The target is a bacterial DUF4440 domain-containing protein.

Target sequence: MRSSLAMAGAAISLNIGPLSFASNALAEPNAEIATATSAWGQGLADPEKVSSLYSDDAVLWGTAAPKIRSGRGAVREYFVGVAKAVPGIKVEFGDQLIRVYGNTAINSGYYTFSWVRDGETKSLPARYSFTYVKDGDRWLIVDHHSSALPSPPK

Starting minibinder sequence: MLSEKAQELKNRIEELEEEYGLNEEAWFLIMEARIEGYEDDEDIYRYALRYLERMLEERRRRQ

Predicted complex (target, then binder):
């Protein structure tokens, strides 16, 4: 007999519960990249966590720094500095364009950073490119470029 | 070309970067000053230096 009935308990017009999770047993590559990128945003304020999402030979052009960061150690140092300058920095993602090429993927898009300085919320809209390579069951960031959104011409 | 005062402030920031390992913090604060609308290098560096010094002062209190 169908077991799916038990879950949805149709009573739940609002409940997308376990059925949604069961249907995602084999995540599509685009969904895996979106998840990896979300994990980066969730770990942004934690240098150990966020740097662990990069490969050991990753390259980062950070929004705040003029110098390239090469290697997970240099990436970690970058995020340590950010966390000290702006504890609790947050990011919200805008549009994302994900392209998957076998074991390589690229997410190009927009995000906006926010933080609090002396009681005031500050924000920086920016543009990014994340390049991923699949390593076992994980997509690791091998290249990350971030730049501030340019100002309109005056 | 930096004014004499702006160069003095920049040199002070660089001293703090070298002595305390604050390169990323300094670069972030300089970017933040520009986001705040400061256009003159002297004002930008004053902004960054103010917060760098505050961070160092806070570190000393925790130790």
């Amino acid at each position: 007999m169908r077991s799916s009935l038990a879950m949805a308990g149709a009573a739940i017009s609002l409940n997308i519960g376990p059925l949604s999770f069961a249907s995602n047993a084999l995540a599509e590559p685009n969904a895996e990249i979106a998840t990896a990128t979300s994990a980066w945003g969730q770990g942004l304020a934690d240098p150990e966590k966020v740097s662990s999402l990069y490969s050991d030979d990753a390259v980062l052009w950070g929004t705040a720094a003029p110098k390239i960061r090469s290697g997970r150690g240099a990436v970690r140092e970058y995020f340590v500095g950010v966390a000290k300058a702006v504890p609790g920095i947050k990011v919200e993602f805008g549009d994302q364009l994900i392209r998957v090429y076998g074991n390589t993927a690229i997410n190009s898009g927009y995000y906006t950073f926010s933080w609090v300085r002396d009681g005031e919320t500050k924000s920086l809209p920016a543009r990014y490119s994340f390049t991923y390579v699949k390593d076992g069951d994980r997509w690791l960031i091998v290249d990350h470029h971030s730049s501030a959104l340019p100002s309109p011409p005056k | 070309m930096l004014s004499e005062k702006a160069q003095e402030l920049k040199n002070r920031i660089e001293e703090l970067e070298e002595e305390y390992g604050l390169n990323e913090e300094a670069w972030f604060l300089i970017m933040e000053a520009r986001i705040e609308g400061y256009e003159d290098d002297e004002d930008i560096y004053r902004y960054a230096l103010r917060y760098l010094e505050r961070m160092l002062e806070e570190r000393r209190r925790r130790q």

All structures here are computed models, and every effect on binding is a prediction drawn from them rather than a measurement.

## Mutant 1: E24D and E32L

When E24D and E32L are modeled together, the complex is strongly destabilized. In the starting design, the first incumbent, binder Glu24 forms a salt bridge with target Arg69 and packs against Tyr78 and Gly81. Binder Glu32 lies against target Trp115 and Arg117, hydrogen-bonding to the former and pairing with the latter's charge. Aspartate shortens the reach at position 24, and leucine can make neither polar bond at 32. The mutant has no reliable pose, so these explanations are inferences.

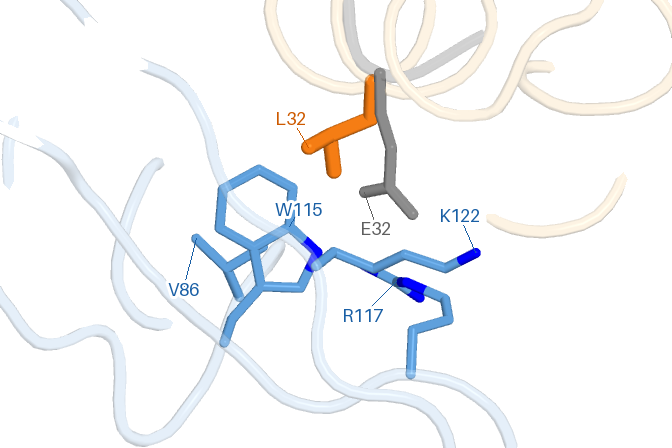
E32L is shown near target Val86, Trp115, Arg117 and Lys122, with the old side chain gray, the new one orange and target residues blue. Here and below, any dashes link polar atoms that lie close in one sampled model; the description keeps to bonds found in a majority of the models.

## Mutant 2: E32D and Y51H

With E32D and Y51H, predicted affinity declines from the incumbent. Aspartate keeps the charge at binder position 32 but is one methylene shorter. Binder Tyr51, on the third helix, rests on target Arg117 and Asp118 and hydrogen-bonds to Asp118, which a smaller histidine may not reach. The placement of this mutant is uncertain, and either mutation could be responsible.

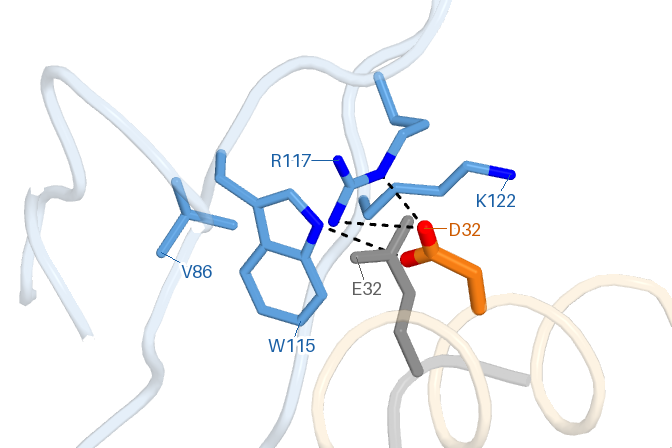
E32D is shown with target Val86, Trp115, Arg117 and Lys122.

## Mutant 3: E32D and R54M

The E32D, R54M mutant is predicted to bind much less tightly than the incumbent. Binder Arg54 forms a salt bridge with target Asp118, which neutral methionine cannot reproduce. Together with the shortened acid at 32, this may weaken the hold on both Arg117 and Asp118 of the target, although no dependable pose confirms it.

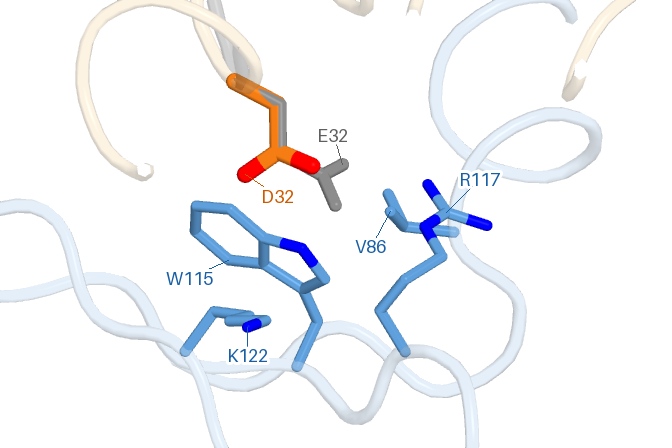
E32D is shown with target Val86, Trp115, Arg117 and Lys122, with the mutant laid onto the incumbent's pose.

## Mutant 4: E25D and E36L

E25D and E36L leave the design a far weaker binder in the prediction. Binder Glu25 lies along Gly81, Lys84 and Ala85 of a target helix, and aspartate offers less packing surface. Binder Glu36 packs and forms a salt bridge with target Lys122, while also sitting near the like-charged Glu120. Leucine would remove both the repulsion and the attraction. Without a trustworthy pose, these effects cannot be separated.

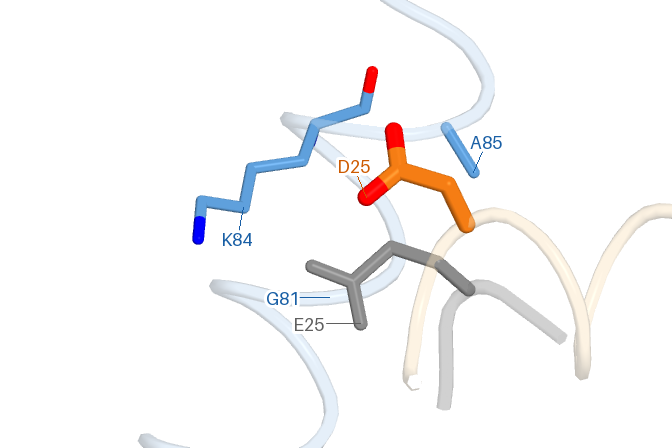
E25D is shown with target Gly81, Lys84 and Ala85.

## Mutant 5: F28V and E32Q

Modeling F28V with E32Q markedly destabilizes the complex. Binder Phe28, on the second helix, occupies a hydrophobic patch formed by target Ala64, Ala85, Val86 and Trp115, which valine is probably too small to fill. Glutamine preserves the length of binder Glu32 but lacks the charge that pairs with target Arg117. The binding mode is unresolved.

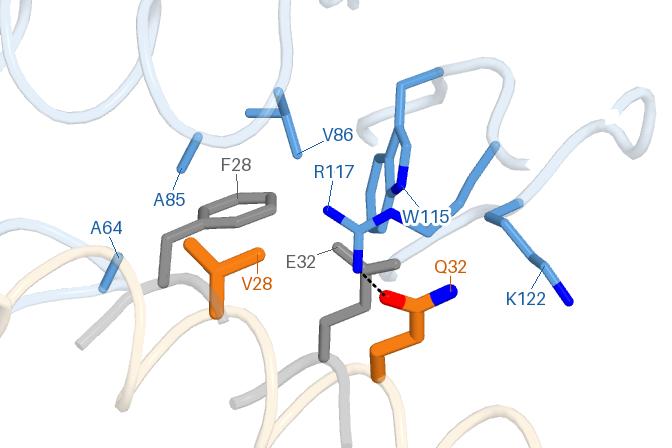
F28V and E32Q are shown with target Ala64, Ala85, Val86, Trp115, Arg117 and Lys122.

## Mutant 6: M31T and E32Q

Computed affinity for M31T with E32Q falls far below that of the incumbent. Binder Met31 contacts target Thr63, Ala64 and Leu124. Threonine is shorter, more polar and less favorable in a helix, so it plausibly covers this surface poorly. Position 32 again loses its charge, however, and no reliable pose emerges to distinguish the two effects.

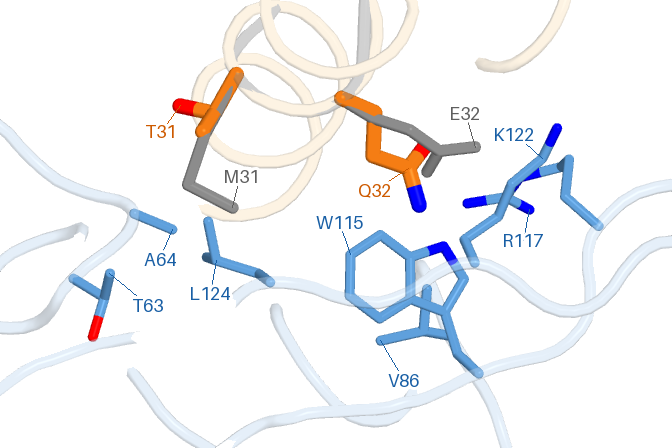
M31T and E32Q are shown with target Thr63, Ala64, Val86, Trp115, Arg117, Lys122 and Leu124, with the mutant superposed on the incumbent's pose.

## Mutant 7: E25Y and Y47F

The mutant carrying E25Y and Y47F is expected to bind far more weakly than the incumbent. Binder Tyr47 only grazes target Arg117, and phenylalanine removes just its hydroxyl. The larger change is at binder position 25, where a bulky ring replaces a flexible acid against target Gly81, Lys84 and Ala85. Crowding there is plausible but untested, as the mutant cannot be placed with confidence.

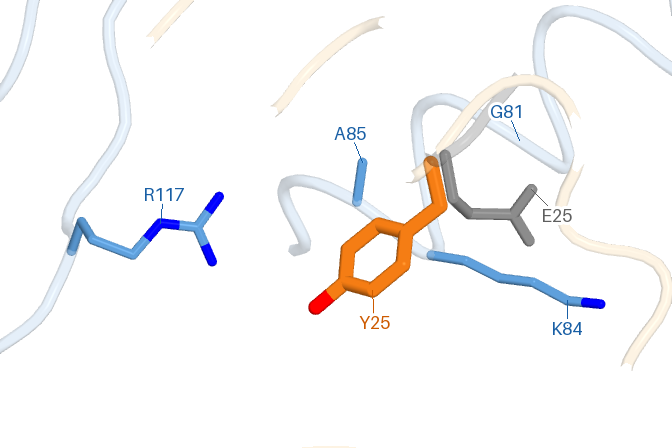
E25Y is shown with target Gly81, Lys84, Ala85 and Arg117.

## Mutant 8: M31L and I35V

M31L and I35V make the design a stronger predicted binder. Binder Leu31 keeps methionine's contacts with target Thr63, Ala64 and Leu124. Binder Val35 still packs on target Leu124 but gives up isoleucine's contact with Trp115. Elsewhere, binder Glu24 gains packing with target Glu77, and binder Trp27 with target Ala64. The more compact side chains may let the helix seat better, though neither is tested alone. Both mutations carry forward in the new incumbent.

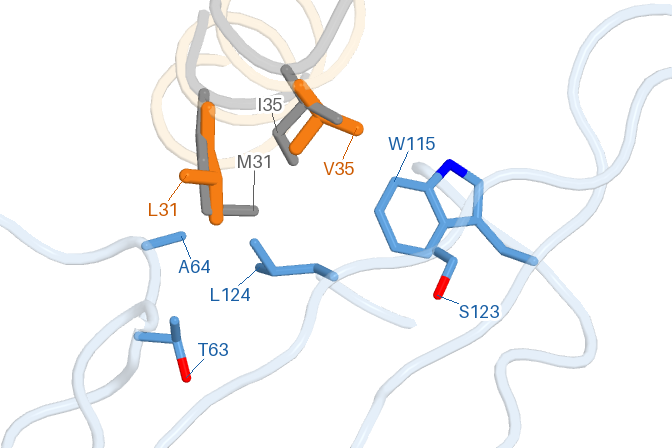
M31L and I35V are shown with target Thr63, Ala64, Trp115, Ser123 and Leu124.

## Mutant 9: E24T and L29F

When E24T and L29F are modeled, the complex is stabilized. Binder Thr24 replaces the salt bridge to target Arg69 with a hydrogen bond, retains Tyr78 and Gly81, and adds packing on Val82. It also ends the contact and like-charge proximity with target Glu77. Binder Phe29 packs against target Ala85, whereas leucine merely brushed Arg117.

Binder Glu39 gains a salt bridge with target Lys154, while binder Trp27 loses packing on target Ala64, Ala65 and Lys67. Added nonpolar contact and reduced repulsion may outweigh those losses. This mutant becomes the incumbent.

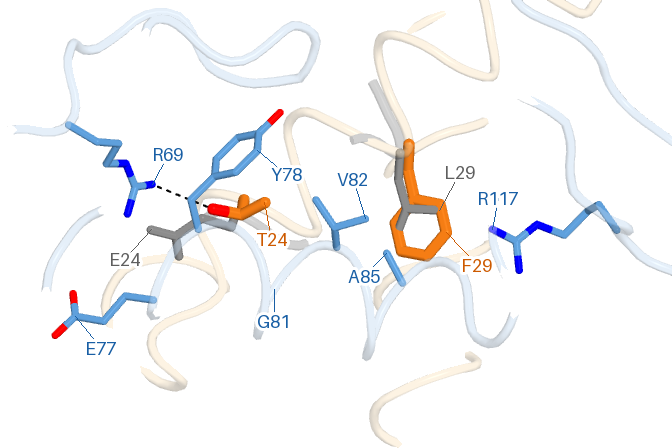
E24T and L29F are shown with target Arg69, Glu77, Tyr78, Gly81, Val82, Ala85 and Arg117.

## Mutant 10: F29I and L31K

For F29I with L31K, predicted affinity drops steeply from the incumbent. Binder Ile29 loses target Ala85 and only skims Arg117. Binder Lys31 gives up leucine's packing on target Thr63, Ala64 and Leu124, keeping marginal contact with Leu124 and Ala148, as might be expected of a charge on a largely nonpolar surface.

Binder Trp27 now packs on that surface instead. Binder Thr24 loses its hydrogen bond to target Arg69 and its packing on Tyr78, and binder Glu25 loses target Gly81, suggesting that the helix has shifted.

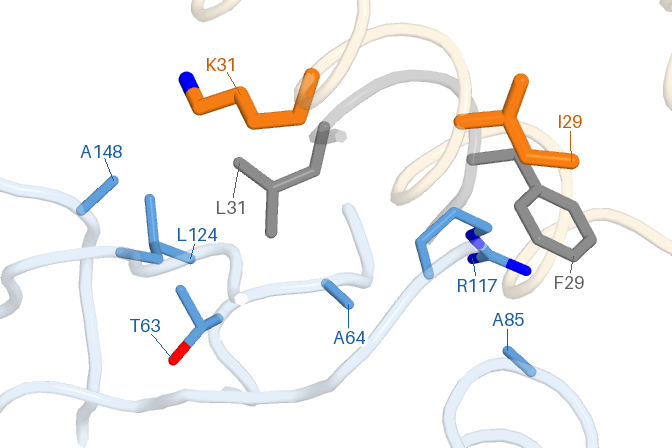
F29I and L31K are shown with target Thr63, Ala64, Ala85, Arg117, Leu124 and Ala148.

## Mutant 11: F29Y and E36M

The F29Y, E36M mutant is predicted to bind less tightly than the incumbent. Binder Tyr29 packs on target Ala85 as phenylalanine does. Binder Met36 still touches target Lys122 but forfeits the salt bridge, while relieving the like-charge approach to Glu120. The lost ion pair is the most visible explanation, although a cost from the tyrosine hydroxyl cannot be excluded.

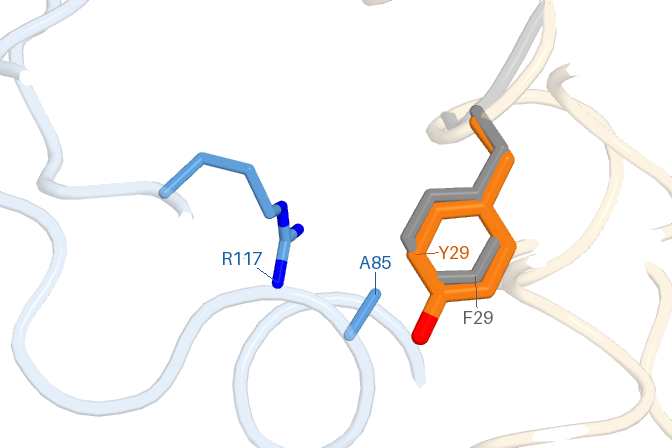
F29Y is shown with target Ala85 and Arg117.

## Mutant 12: N23D and R59E

N23D and R59E leave the design a tighter binder in the model. In the loop before the binder's second helix, Asn23 has only a glancing contact with target Arg69, whereas Asp23 forms a salt bridge with it. On the third helix, Glu59 turns arginine's like-charge approach to target Lys84 into a salt bridge.

Binder Glu25 also pairs with target Lys84 but loses Ala85, and binder Leu31 loses target Thr63. Better charge complementarity probably accounts for the gain, and both mutations enter the incumbent.

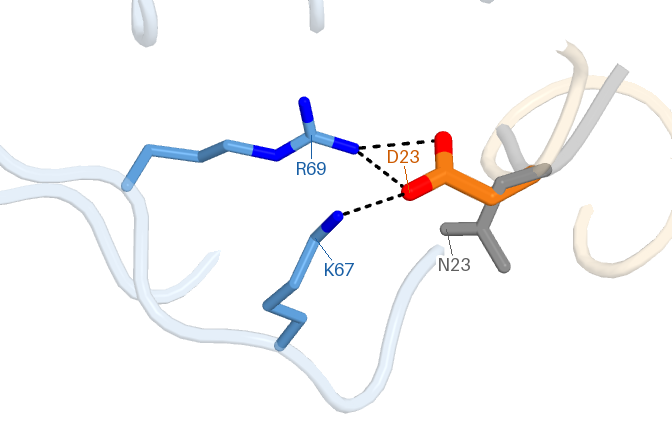
N23D is shown with target Lys67 and Arg69.

## Mutant 13: N11R and F28M

When N11R and F28M are modeled, the stability of the complex is essentially unaffected. Binder position 11, on the first helix, makes no persistent target contact as either residue. Binder Met28 keeps target Ala64, Ala85 and Val86 and exchanges Trp115 for Val82, while binder Arg54 comes near the like-charged target Arg117. The patch appears to accept a large hydrophobic side chain without a ring. The incumbent is retained.

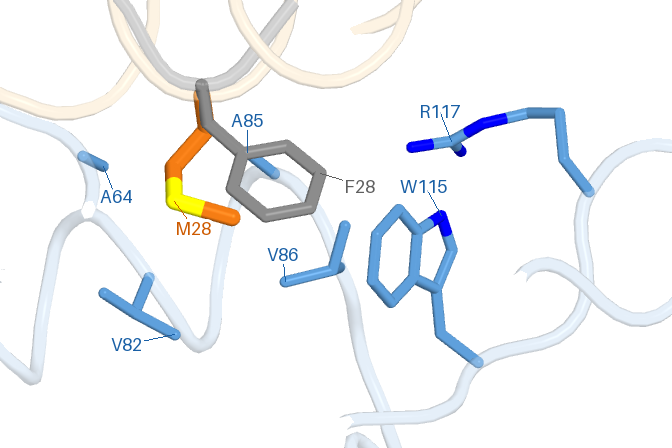
F28M is shown with target Ala64, Val82, Ala85, Val86, Trp115 and Arg117.

## Mutant 14: D23R and E32R

With D23R and E32R, expected affinity lies far below the incumbent's. Both mutations reverse a binder charge that pairs with a target arginine, Arg69 for position 23 and Arg117 for position 32. Repulsion at these sites is a reasonable inference, but the mutant yields no dependable pose.

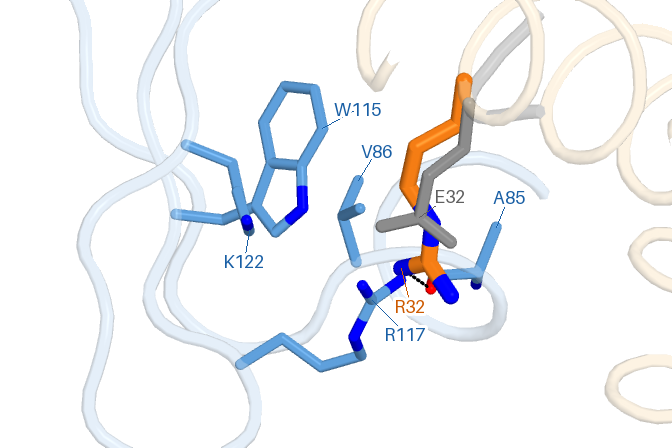
E32R is shown with target Ala85, Val86, Trp115, Arg117 and Lys122.

## Mutant 15: T24E and E32L

The T24E, E32L mutant is computed to bind much less tightly than the incumbent, and its placement is uncertain. T24E exchanges the threonine that contacts target Arg69 and Val82 for the original glutamate, which supported a defined interface in earlier designs. Suspicion therefore falls more on E32L, which cannot make the polar bonds to target Trp115 and Arg117. However, the restored glutamate now adjoins binder Asp23 and may also contribute.

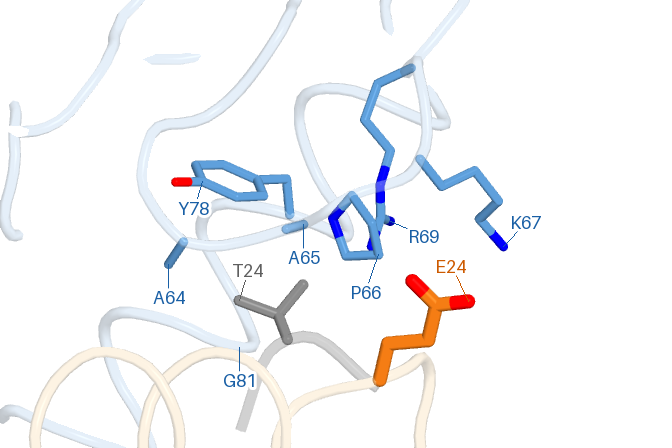
T24E is shown with target Ala64, Ala65, Pro66, Lys67, Arg69, Tyr78 and Gly81.

## Mutant 16: F29E and Y51Q

F29E and Y51Q leave the design a far weaker predicted binder. Binder Glu29 trades packing on target Ala85 for a salt bridge with Arg117. Binder Gln51 loses tyrosine's packing and its hydrogen bond to target Asp118, retaining only slight contact with Arg117.

Binder Val35 and Met55 gain target Trp115 and Ala85, respectively, binder Leu31 loses target Ala64, and binder Glu36 no longer lies near target Glu120. The new contacts apparently cannot compensate for removing both aromatic rings.

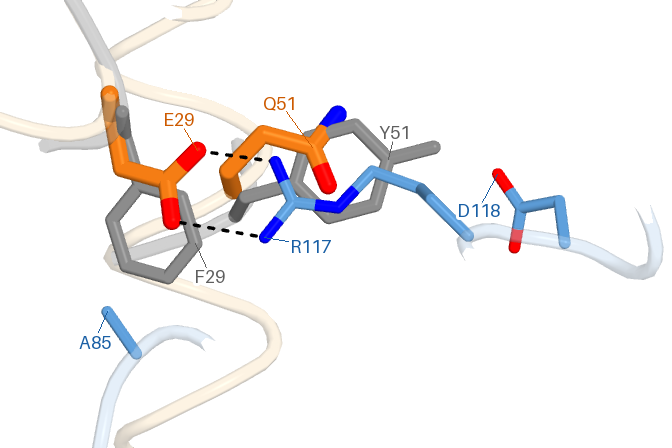
F29E and Y51Q are shown with target Ala85, Arg117 and Asp118.

## Final design and target preferences

The best design overall is mutant 12, which carries N23D, E24T, L29F, M31L, I35V and R59E. It is predicted to bind far better than the start, with a confidently modeled interface.

Final sequence: MLSEKAQELKNRIEELEEEYGLDTEAWFFILEARVEGYEDDEDIYRYALRYLERMLEEERRRQ

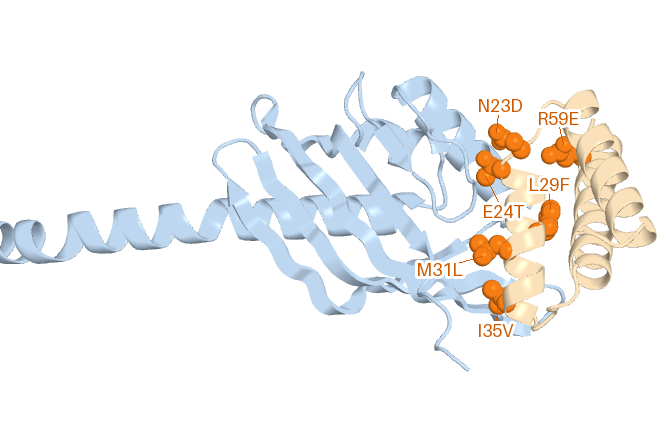
The whole final complex is shown with the target pale blue, the binder pale orange and side chains that differ from the start as orange spheres.

The predictions favor a hydrophobic face on the binder's second helix. Position 28 suits phenylalanine or methionine against target Ala64, Ala85 and Val86, and position 29 suits phenylalanine against Ala85. Leucine at 31 and valine at 35 cover target Leu124, Trp27 rests on target Ala65 and Pro66, and threonine at 24 combines packing with a hydrogen bond to target Arg69.

Around this face, the models favor complementary charges: binder Asp23 for target Arg69, Glu25 and Glu59 for Lys84, Glu32 for Arg117, and Glu36 for Lys122. Binder Tyr51 and Arg54 engage target Asp118. Every mutant that replaces Glu32 is predicted to bind more weakly and lacks a reliable pose, which argues for keeping it.

The predictions also caution against a small residue at 28, a polar or charged one at 31, aspartate or tyrosine at 25, loss of the ring at 29, replacement of Tyr51 or the charges at 36 and 54, and positive charge facing the target's basic residues. All mutations are tested in pairs, so each single-position preference remains an inference.